Mutational analysis of a minibinder against immunity protein Imm3

The site on the bacterial immunity protein Imm3 poses a problem of mixed chemistry. Its largely helical surface sets acidic side chains among aromatic, aliphatic and basic ones, so a binder has to cover nonpolar groups while compensating any charges that it shields from water.

Target sequence: MDKWSYEELQEFIHEDIEEFMGDGLDIRQASSRVQVEYAKSIEDSELEKLIIYMVLCEEGVKHGFLRDDIKEQTQELLRRIDLGYCDPQLSDEERLKLRDDMNRTSSLLA

Starting design, a 71-residue minibinder: SEIEREIAELQAKLPVLHKESAELTALRNGYMAGAGDAENRELAEITLKQIWAVSGDIRDATHMIPHLRRQ

The predicted pose of the binder on its target:
Amino acid sequence: MDKWSYEELQEFIHEDIEEFMGDGLDIRQASSRVQVEYAKSIEDSELEKLIIYMVLCEEGVKHGFLRDDIKEQTQELLRRIDLGYCDPQLSDEERLKLRDDMNRTSSLLA
Amino acid sequence: SEIEREIAELQAKLPVLHKESAELTALRNGYMAGAGDAENRELAEITLKQIWAVSGDIRDATHMIPHLRRQ
Repeated sequence: MDKWSYEELQEFIHEDIEEFMGDGLDIRQASSRVQVEYAKSIEDSELEKLIIYMVLCEEGVKHGFLRDDIKEQTQELLRRIDLGYCDPQLSDEERLKLRDDMNRTSSLLA
Repeated sequence: SEIEREIAELQAKLPVLHKESAELTALRNGYMAGAGDAENRELAEITLKQIWAVSGDIRDATHMIPHLRRQ
């Protein structure tokens, strides 16, 4: 994570979804737009992909529609990263936040 | 410095990206004017995704400049 912090990225995705829906997109279209606009982050970093996708799951549930592909890819990332992932750029506090966020998302998707 | 050169490159890239966004928007508007035709509707959808991709490039550059200035 080089150009934004963990909390900044989460905040940007939440704000972008609200902005895109305010511009007339439904939640499905807004989610697709985030995937396109953050494609480099999604492609280049599993941690950033997980953060973005966890927020997309929260926003999808909040707005009444979570796409199956987003749900399935998020569940796959949660399973894979649970196998001992450690990003040296995360502080101890951010690692605890990540575990809490991952647990909350797992419960949300159950 | 190398950081100053990287900032200058990103600053020069932004007007090019904004011009590309405007050109894609004009192209999409042309397809939407003929949206009674299924091919034009399909091209409008493709062009919309291209506009979104350019918006992502603009966002990346916009955030990278302040990050580099903090180095």

The binder meets the target mainly through its second helix, from Trp52 to His67. All structures here are computed, and every effect on binding is a judgment drawn from a model's assessment of the interface, not a measurement. Each round makes one mutation in the template, meaning the best design so far.

Round 1. W52H puts a histidine in place of binder Trp52, whose indole lies against target Ser32, Arg33 and Val36. When it comes to this mutation, predicted binding gets far worse. The variant cannot be placed on the target with confidence. The smaller, more polar imidazole probably fails to cover the surface that the indole occupies, and Trp52 stays.

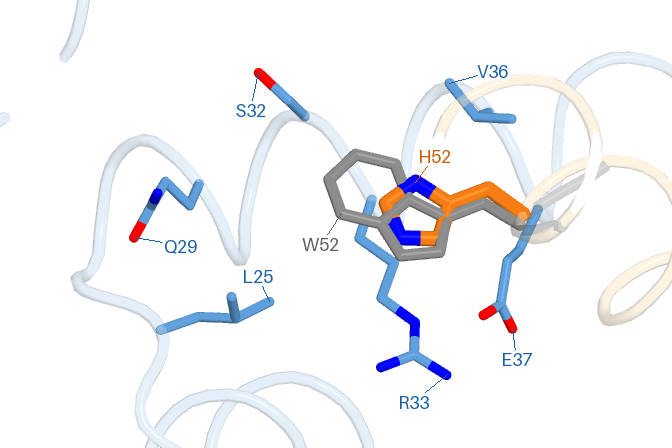
W52H, with the variant laid onto the template's pose, showing the old side chain in gray, the new one in orange and target residues, including Ser32, Arg33 and Val36, in blue. Only one of the repeated predictions is pictured each time, with dashes for its possible hydrogen bonds; the text follows the consensus of the predictions, so the two can differ.

Round 2. S55D introduces a carboxylate at binder Ser55, which touches target Glu37. The computed effect is strongly unfavorable for binding. No reliable bound arrangement emerges, plausibly because the new negative charge is repelled by Glu37. The template is unchanged.

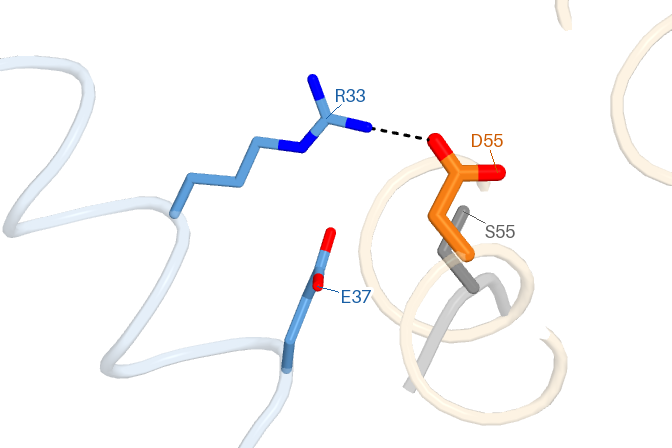
S55D beside target Arg33 and Glu37.

Round 3. H63K substitutes lysine for binder His63, which rests against the rings of target Trp4 and Phe12. The bottom line is poorer predicted binding, and the mutation is dropped. Lys63 keeps the aromatic contacts and adds a salt bridge to target Asp16 and a hydrogen bond to Tyr38. Binder Ser55 gains hydrogen bonds to target Arg33 and Glu37, and binder Arg59 pairs with target Glu19. Losses elsewhere may outweigh these gains: binder Arg59 and Asp60 part from target Tyr38 and Lys3, respectively, and binder His67 loses its hydrogen bond to the backbone of target Asp2.

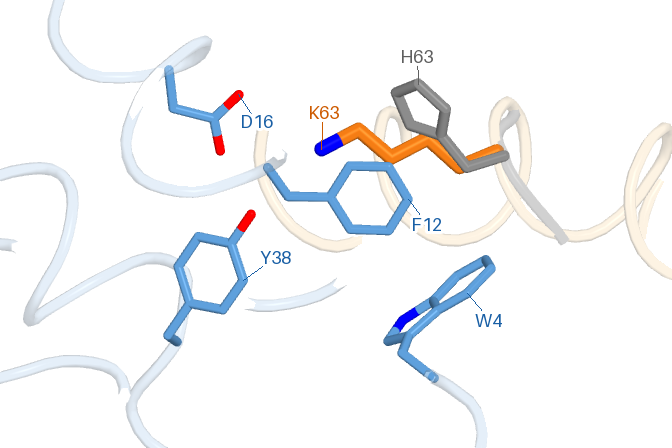
H63K among target Trp4, Phe12, Asp16 and Tyr38, with the old binder laid onto the new pose.

Round 4. H63R replaces the same histidine, next to target Trp4 and Phe12, with arginine. In this case modelled binding gets better, and the variant becomes the template. Arg63 makes the contacts that lysine does and also forms a salt bridge with target Glu15. The gains at binder Ser55 and Arg59 recur, as do the losses at Arg59 and His67. Binder Asp57 gives up its salt bridge to target Lys40, but binder Asp60 stays with target Lys3. The advantage over lysine likely comes from the broad guanidinium group, which can span Glu15 and Asp16 while the side chain remains against the rings.

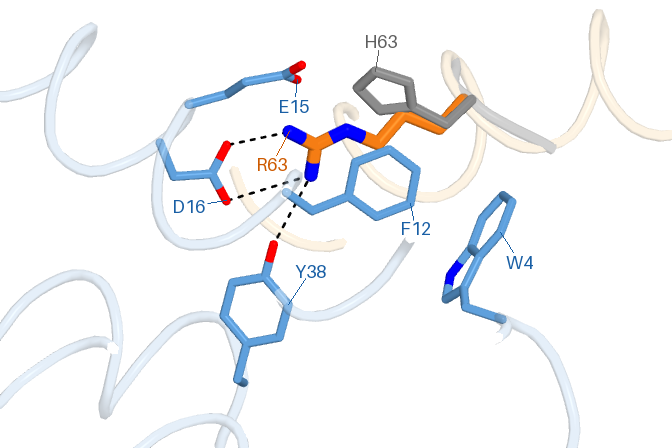
H63R among target Trp4, Phe12, Glu15, Asp16 and Tyr38, with the old binder laid onto the new pose.

Round 5. R69Q neutralizes binder Arg69, which lies near the end of the second helix and has no persistent contact with the target. The predicted effect on binding is highly unfavorable, so Arg69 is kept. Gln69 has no steady partner on the target either, and the contacts do not explain the result. Weaker long-range attraction to the acidic site is one possibility.

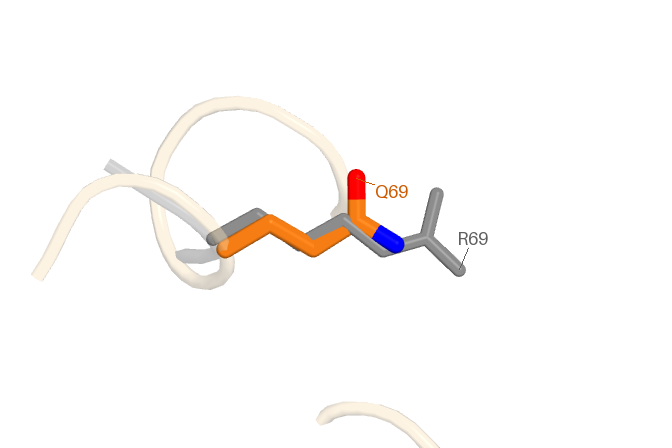
R69Q, with no target residue near enough to be drawn.

Round 6. D60Y places an aromatic ring at binder Asp60, which in the current template forms a salt bridge with target Lys3. The net result is much poorer computed binding, and the template stands. Tyr60 leans on target Trp4 instead, a contact that apparently cannot make up for the lost charge pair.

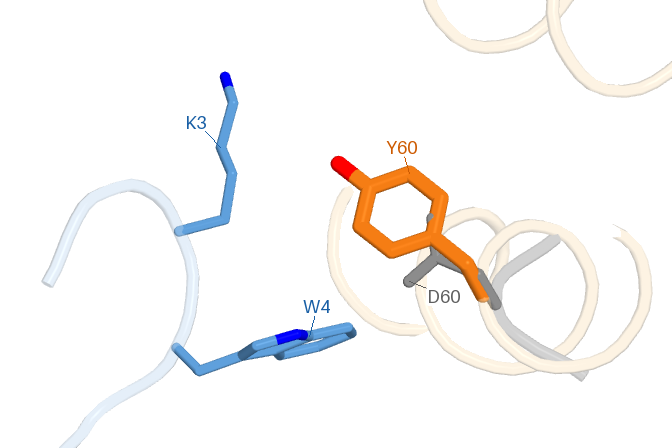
D60Y near target Lys3 and Trp4.

Round 7. R59N puts a short, neutral amide in place of binder Arg59. This arginine forms salt bridges with target Asp16, Glu19 and Glu37, touches Phe20 and sits near the like charge of Arg33. With asparagine, predicted binding gets far worse, and the mutation is set aside. The complex has no dependable geometry, probably because asparagine has neither the charge nor the reach to engage the acidic cluster.

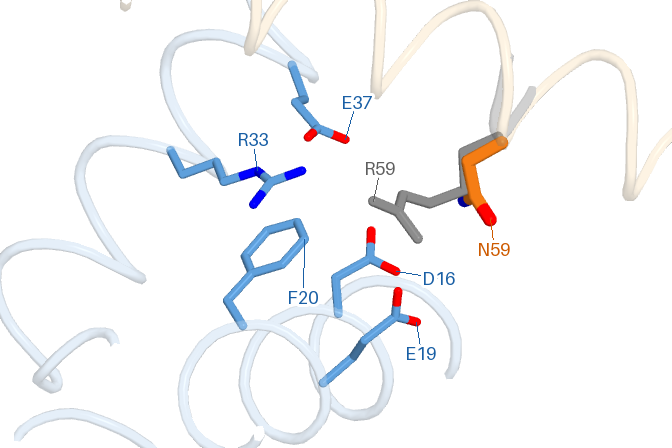
R59N laid onto the template's pose, with target Asp16, Glu19, Phe20, Arg33 and Glu37.

Round 8. R59D reverses the charge of the same arginine, the partner of target Asp16, Glu19 and Glu37. Its modelled effect is severely unfavorable for binding, and Arg59 remains. Again the binder's placement is uncertain. Repulsion from the surrounding carboxylates presumably exceeds any attraction to target Arg33.

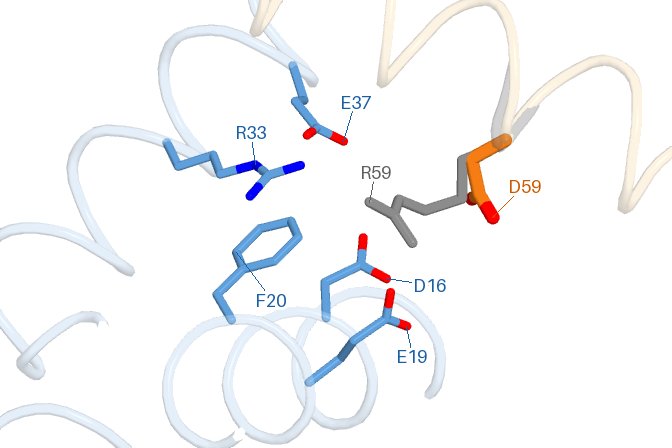
R59D laid onto the template's pose, among target Asp16, Glu19, Phe20, Arg33 and Glu37.

Round 9. K49L exchanges binder Lys49, a second-helix residue that only grazes target Val36, for leucine. The upshot is much poorer predicted binding, so lysine is retained. Leu49 makes equally marginal contact with Val36, while binder Trp52 loses touch with target Ser32 and binder Ser55 loses its hydrogen bond to target Glu37. The cost may reflect this loosening nearby, the removal of a positive charge, or both.

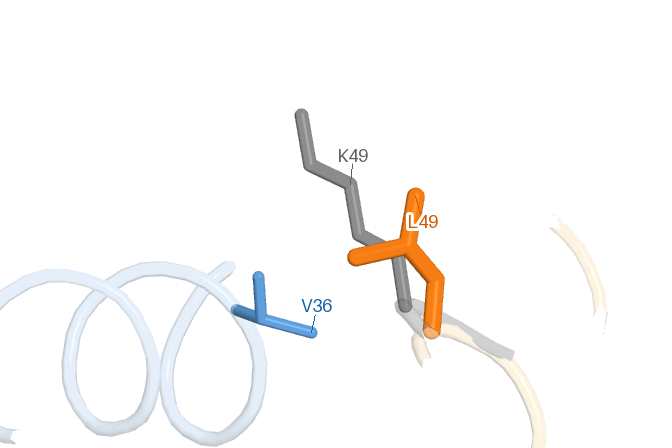
K49L next to target Val36.

Round 10. D60E adds a methylene group to binder Asp60, the salt-bridge partner of target Lys3. As for computed binding, it gets better, and D60E joins H63R in the template. Glu60 pairs with the same lysine, so no new contact accounts for the gain. The longer side chain may meet Lys3 with less strain while preserving the charge that tyrosine lacks.

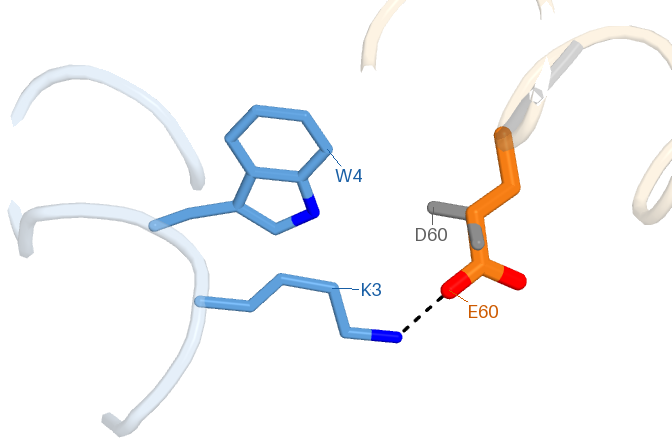
D60E near target Lys3 and Trp4.

Round 11. H67F swaps the imidazole of binder His67, which now lies against target Trp4, for a phenyl ring. The expected effect on binding is strongly unfavorable, and histidine stays. Phe67 still touches Trp4, so the contacts offer no clear cause. The position may need a polar group at this edge of the interface.

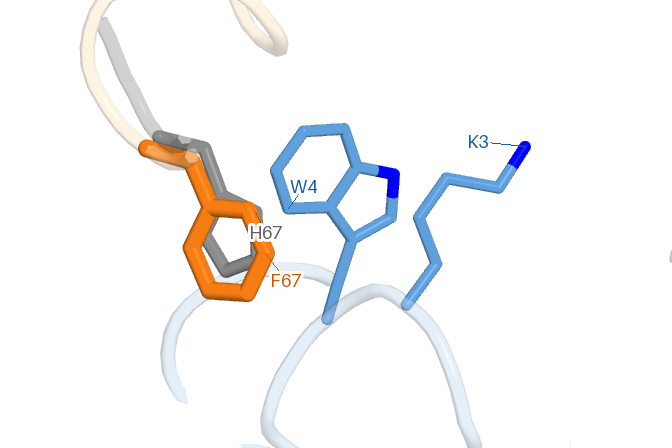
H67F beside target Lys3 and Trp4.

Round 12. S55T adds a methyl group to binder Ser55, which hydrogen bonds to target Arg33 and Glu37. The bottom line is improved predicted binding, and S55T is carried forward. Thr55 keeps the same hydrogen bonds. A hydroxyl, unlike the carboxylate of aspartate, can both donate and accept, and threonine's branching may hold it more steadily between these oppositely charged partners.

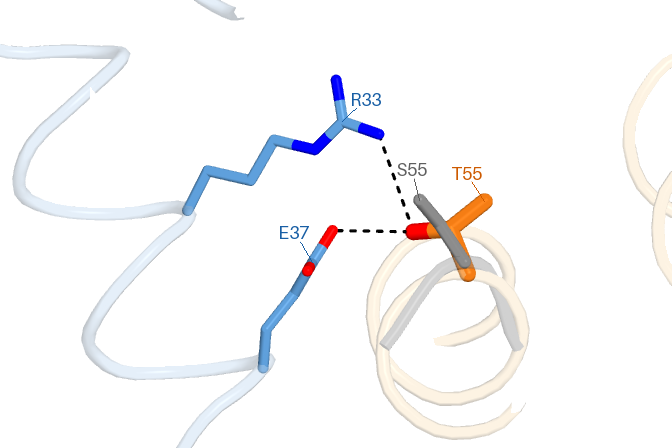
S55T with target Arg33 and Glu37.

Round 13. H67K places a flexible, positive side chain where binder His67 meets target Trp4. Here modelled binding stays about where it was, and the template keeps histidine. Lys67 maintains the Trp4 contact and adds a salt bridge to target Glu8 and a hydrogen bond to the backbone of target Lys3, while binder Lys49 slips off target Val36. These changes may offset one another. Tolerance of lysine but not phenylalanine fits a preference for polarity.

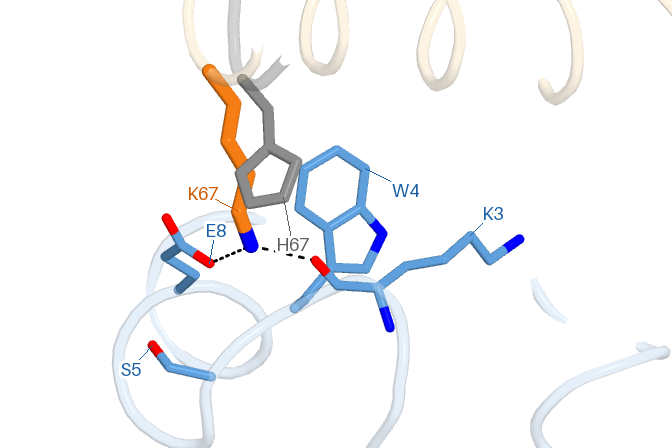
H67K among target Lys3, Trp4, Ser5 and Glu8.

Round 14. A53K introduces lysine at binder Ala53, which makes only glancing contact with target Val36. The computed effect is roughly neutral for binding, and the mutation is not adopted. Lys53 likewise just brushes Val36 and finds no acidic partner, which suggests that extra positive charge is not sufficient in itself.

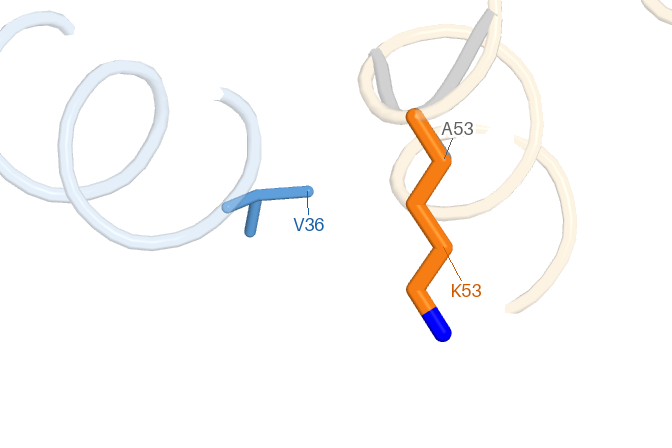
A53K next to target Val36.

Round 15. R70M substitutes uncharged methionine for binder Arg70, which lies at the end of the second helix in faint contact with target Glu8. The net result is far poorer predicted binding, so Arg70 is kept. The variant has no well-defined position on the target. So slight a contact hardly explains the loss, although the similar outcome of R69Q hints that positive charge matters at this end of the helix.

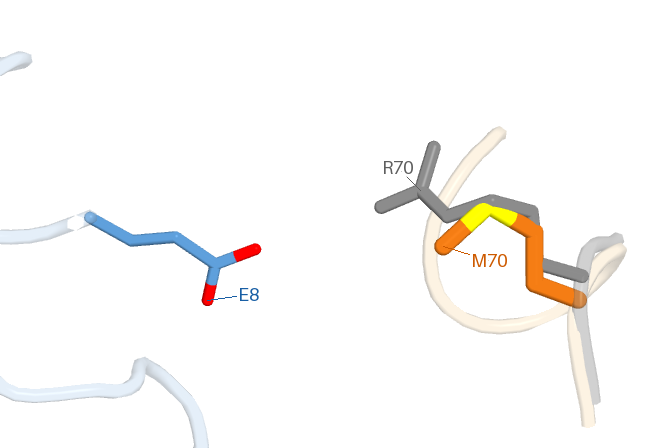
R70M laid onto the template's pose, near target Glu8.

Round 16. G34N gives an amide side chain to binder Gly34, a first-helix residue with no lasting target contact. When it comes to this mutation, predicted binding stays essentially where it was, and the template is unchanged. Asn34 also remains clear of the target, probably too distant to influence the interface.

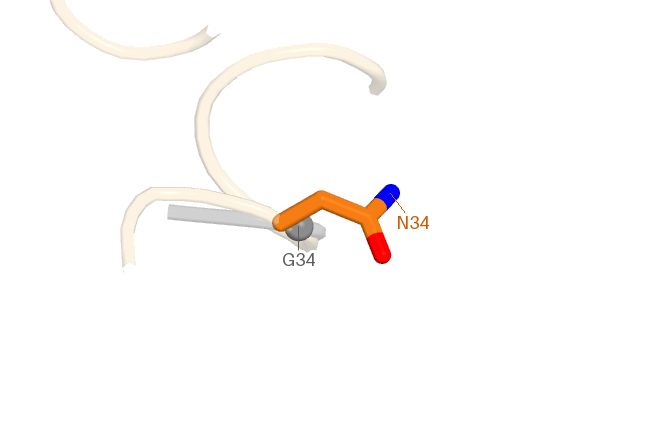
G34N, with no target residue close enough to appear.

Round 17. R59K replaces the guanidinium of binder Arg59 with an amine, at the position that engages target Asp16, Glu19, Phe20 and Glu37. The modelled effect is unfavorable for binding, though less so than with asparagine or aspartate, and arginine stays. Lys59 touches Phe20 and pairs with Asp16 and Glu19, but no longer with Glu37. Positive charge seems to preserve part of the interaction, whereas spanning the whole cluster appears to take arginine's wider head group.

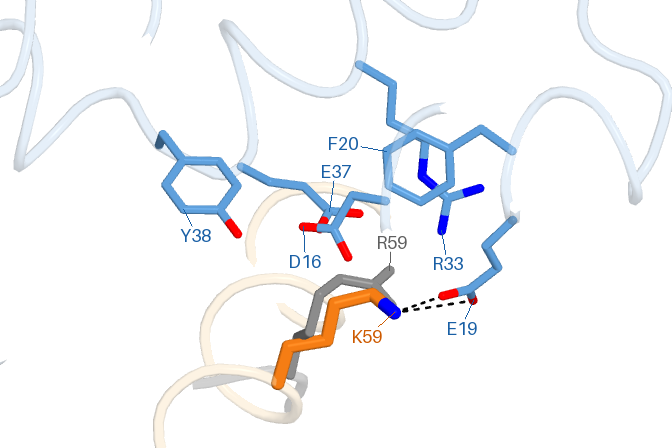
R59K among target Asp16, Glu19, Phe20, Arg33, Glu37 and Tyr38.

Round 18. R59Y sets a phenol ring where binder Arg59 touches target Phe20 and bridges the acidic cluster. The upshot is much poorer computed binding, and the mutation is not retained. No trustworthy model of the complex results. A bulky, neutral ring probably leaves the carboxylates without a countercharge, whatever contact it might offer Phe20.

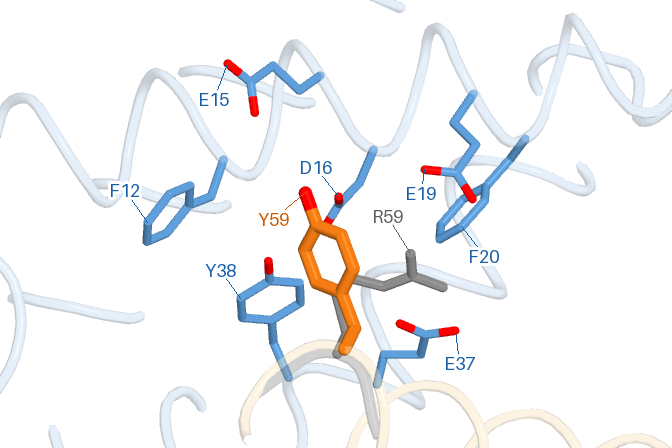
R59Y laid onto the template's pose, with target residues including Asp16, Glu19, Phe20 and Glu37.

The best design overall is S55T+D60E+H63R. Its predicted binding is far better than that of the starting design, and its interface is modelled with confidence.

Final sequence: SEIEREIAELQAKLPVLHKESAELTALRNGYMAGAGDAENRELAEITLKQIWAVTGDIREATRMIPHLRRQ

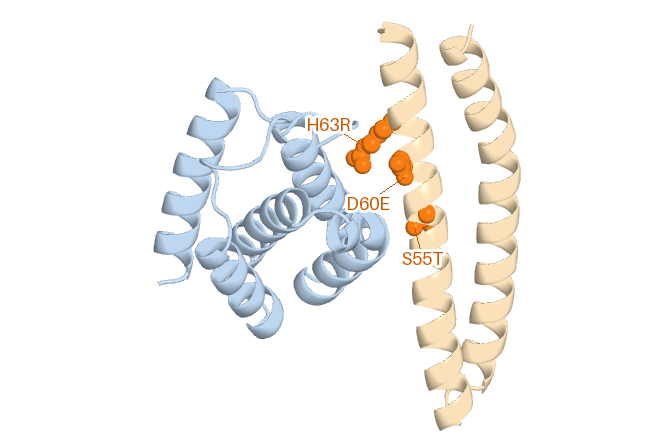
The whole final complex, with the target in pale blue, the binder in pale orange and the side chains changed by S55T+D60E+H63R as orange spheres.

Against Imm3, the predictions favor a helix that presents arginines to the acidic center of the site. Binder Arg59 engages target Asp16, Glu19 and Glu37 beside Phe20, while binder Arg63 engages target Glu15, Asp16 and Tyr38 and lies against Trp4 and Phe12. Lysine is an inferior substitute at both positions. Position 55 is best served by a neutral hydroxyl, preferably threonine, for target Arg33 and Glu37, and position 60 by an acid, preferably glutamate, for target Lys3.

On the flanks, the predictions favor a large aromatic side chain, binder Trp52, over target Ser32, Arg33 and Val36, and a polar one, histidine or lysine, at position 67 beside target Trp4. Binder Met64 also contacts target Lys3 and Trp4, but its alternatives are untested.

The changes to avoid, as judged by predicted binding, are a neutral or acidic residue at 59, aspartate at 55, histidine at 52, tyrosine at 60 and phenylalanine at 67. The predictions also favor keeping the basic binder residues Lys49, Arg69 and Arg70, since the neutral replacement tried at each is costly despite little or no direct contact with the target.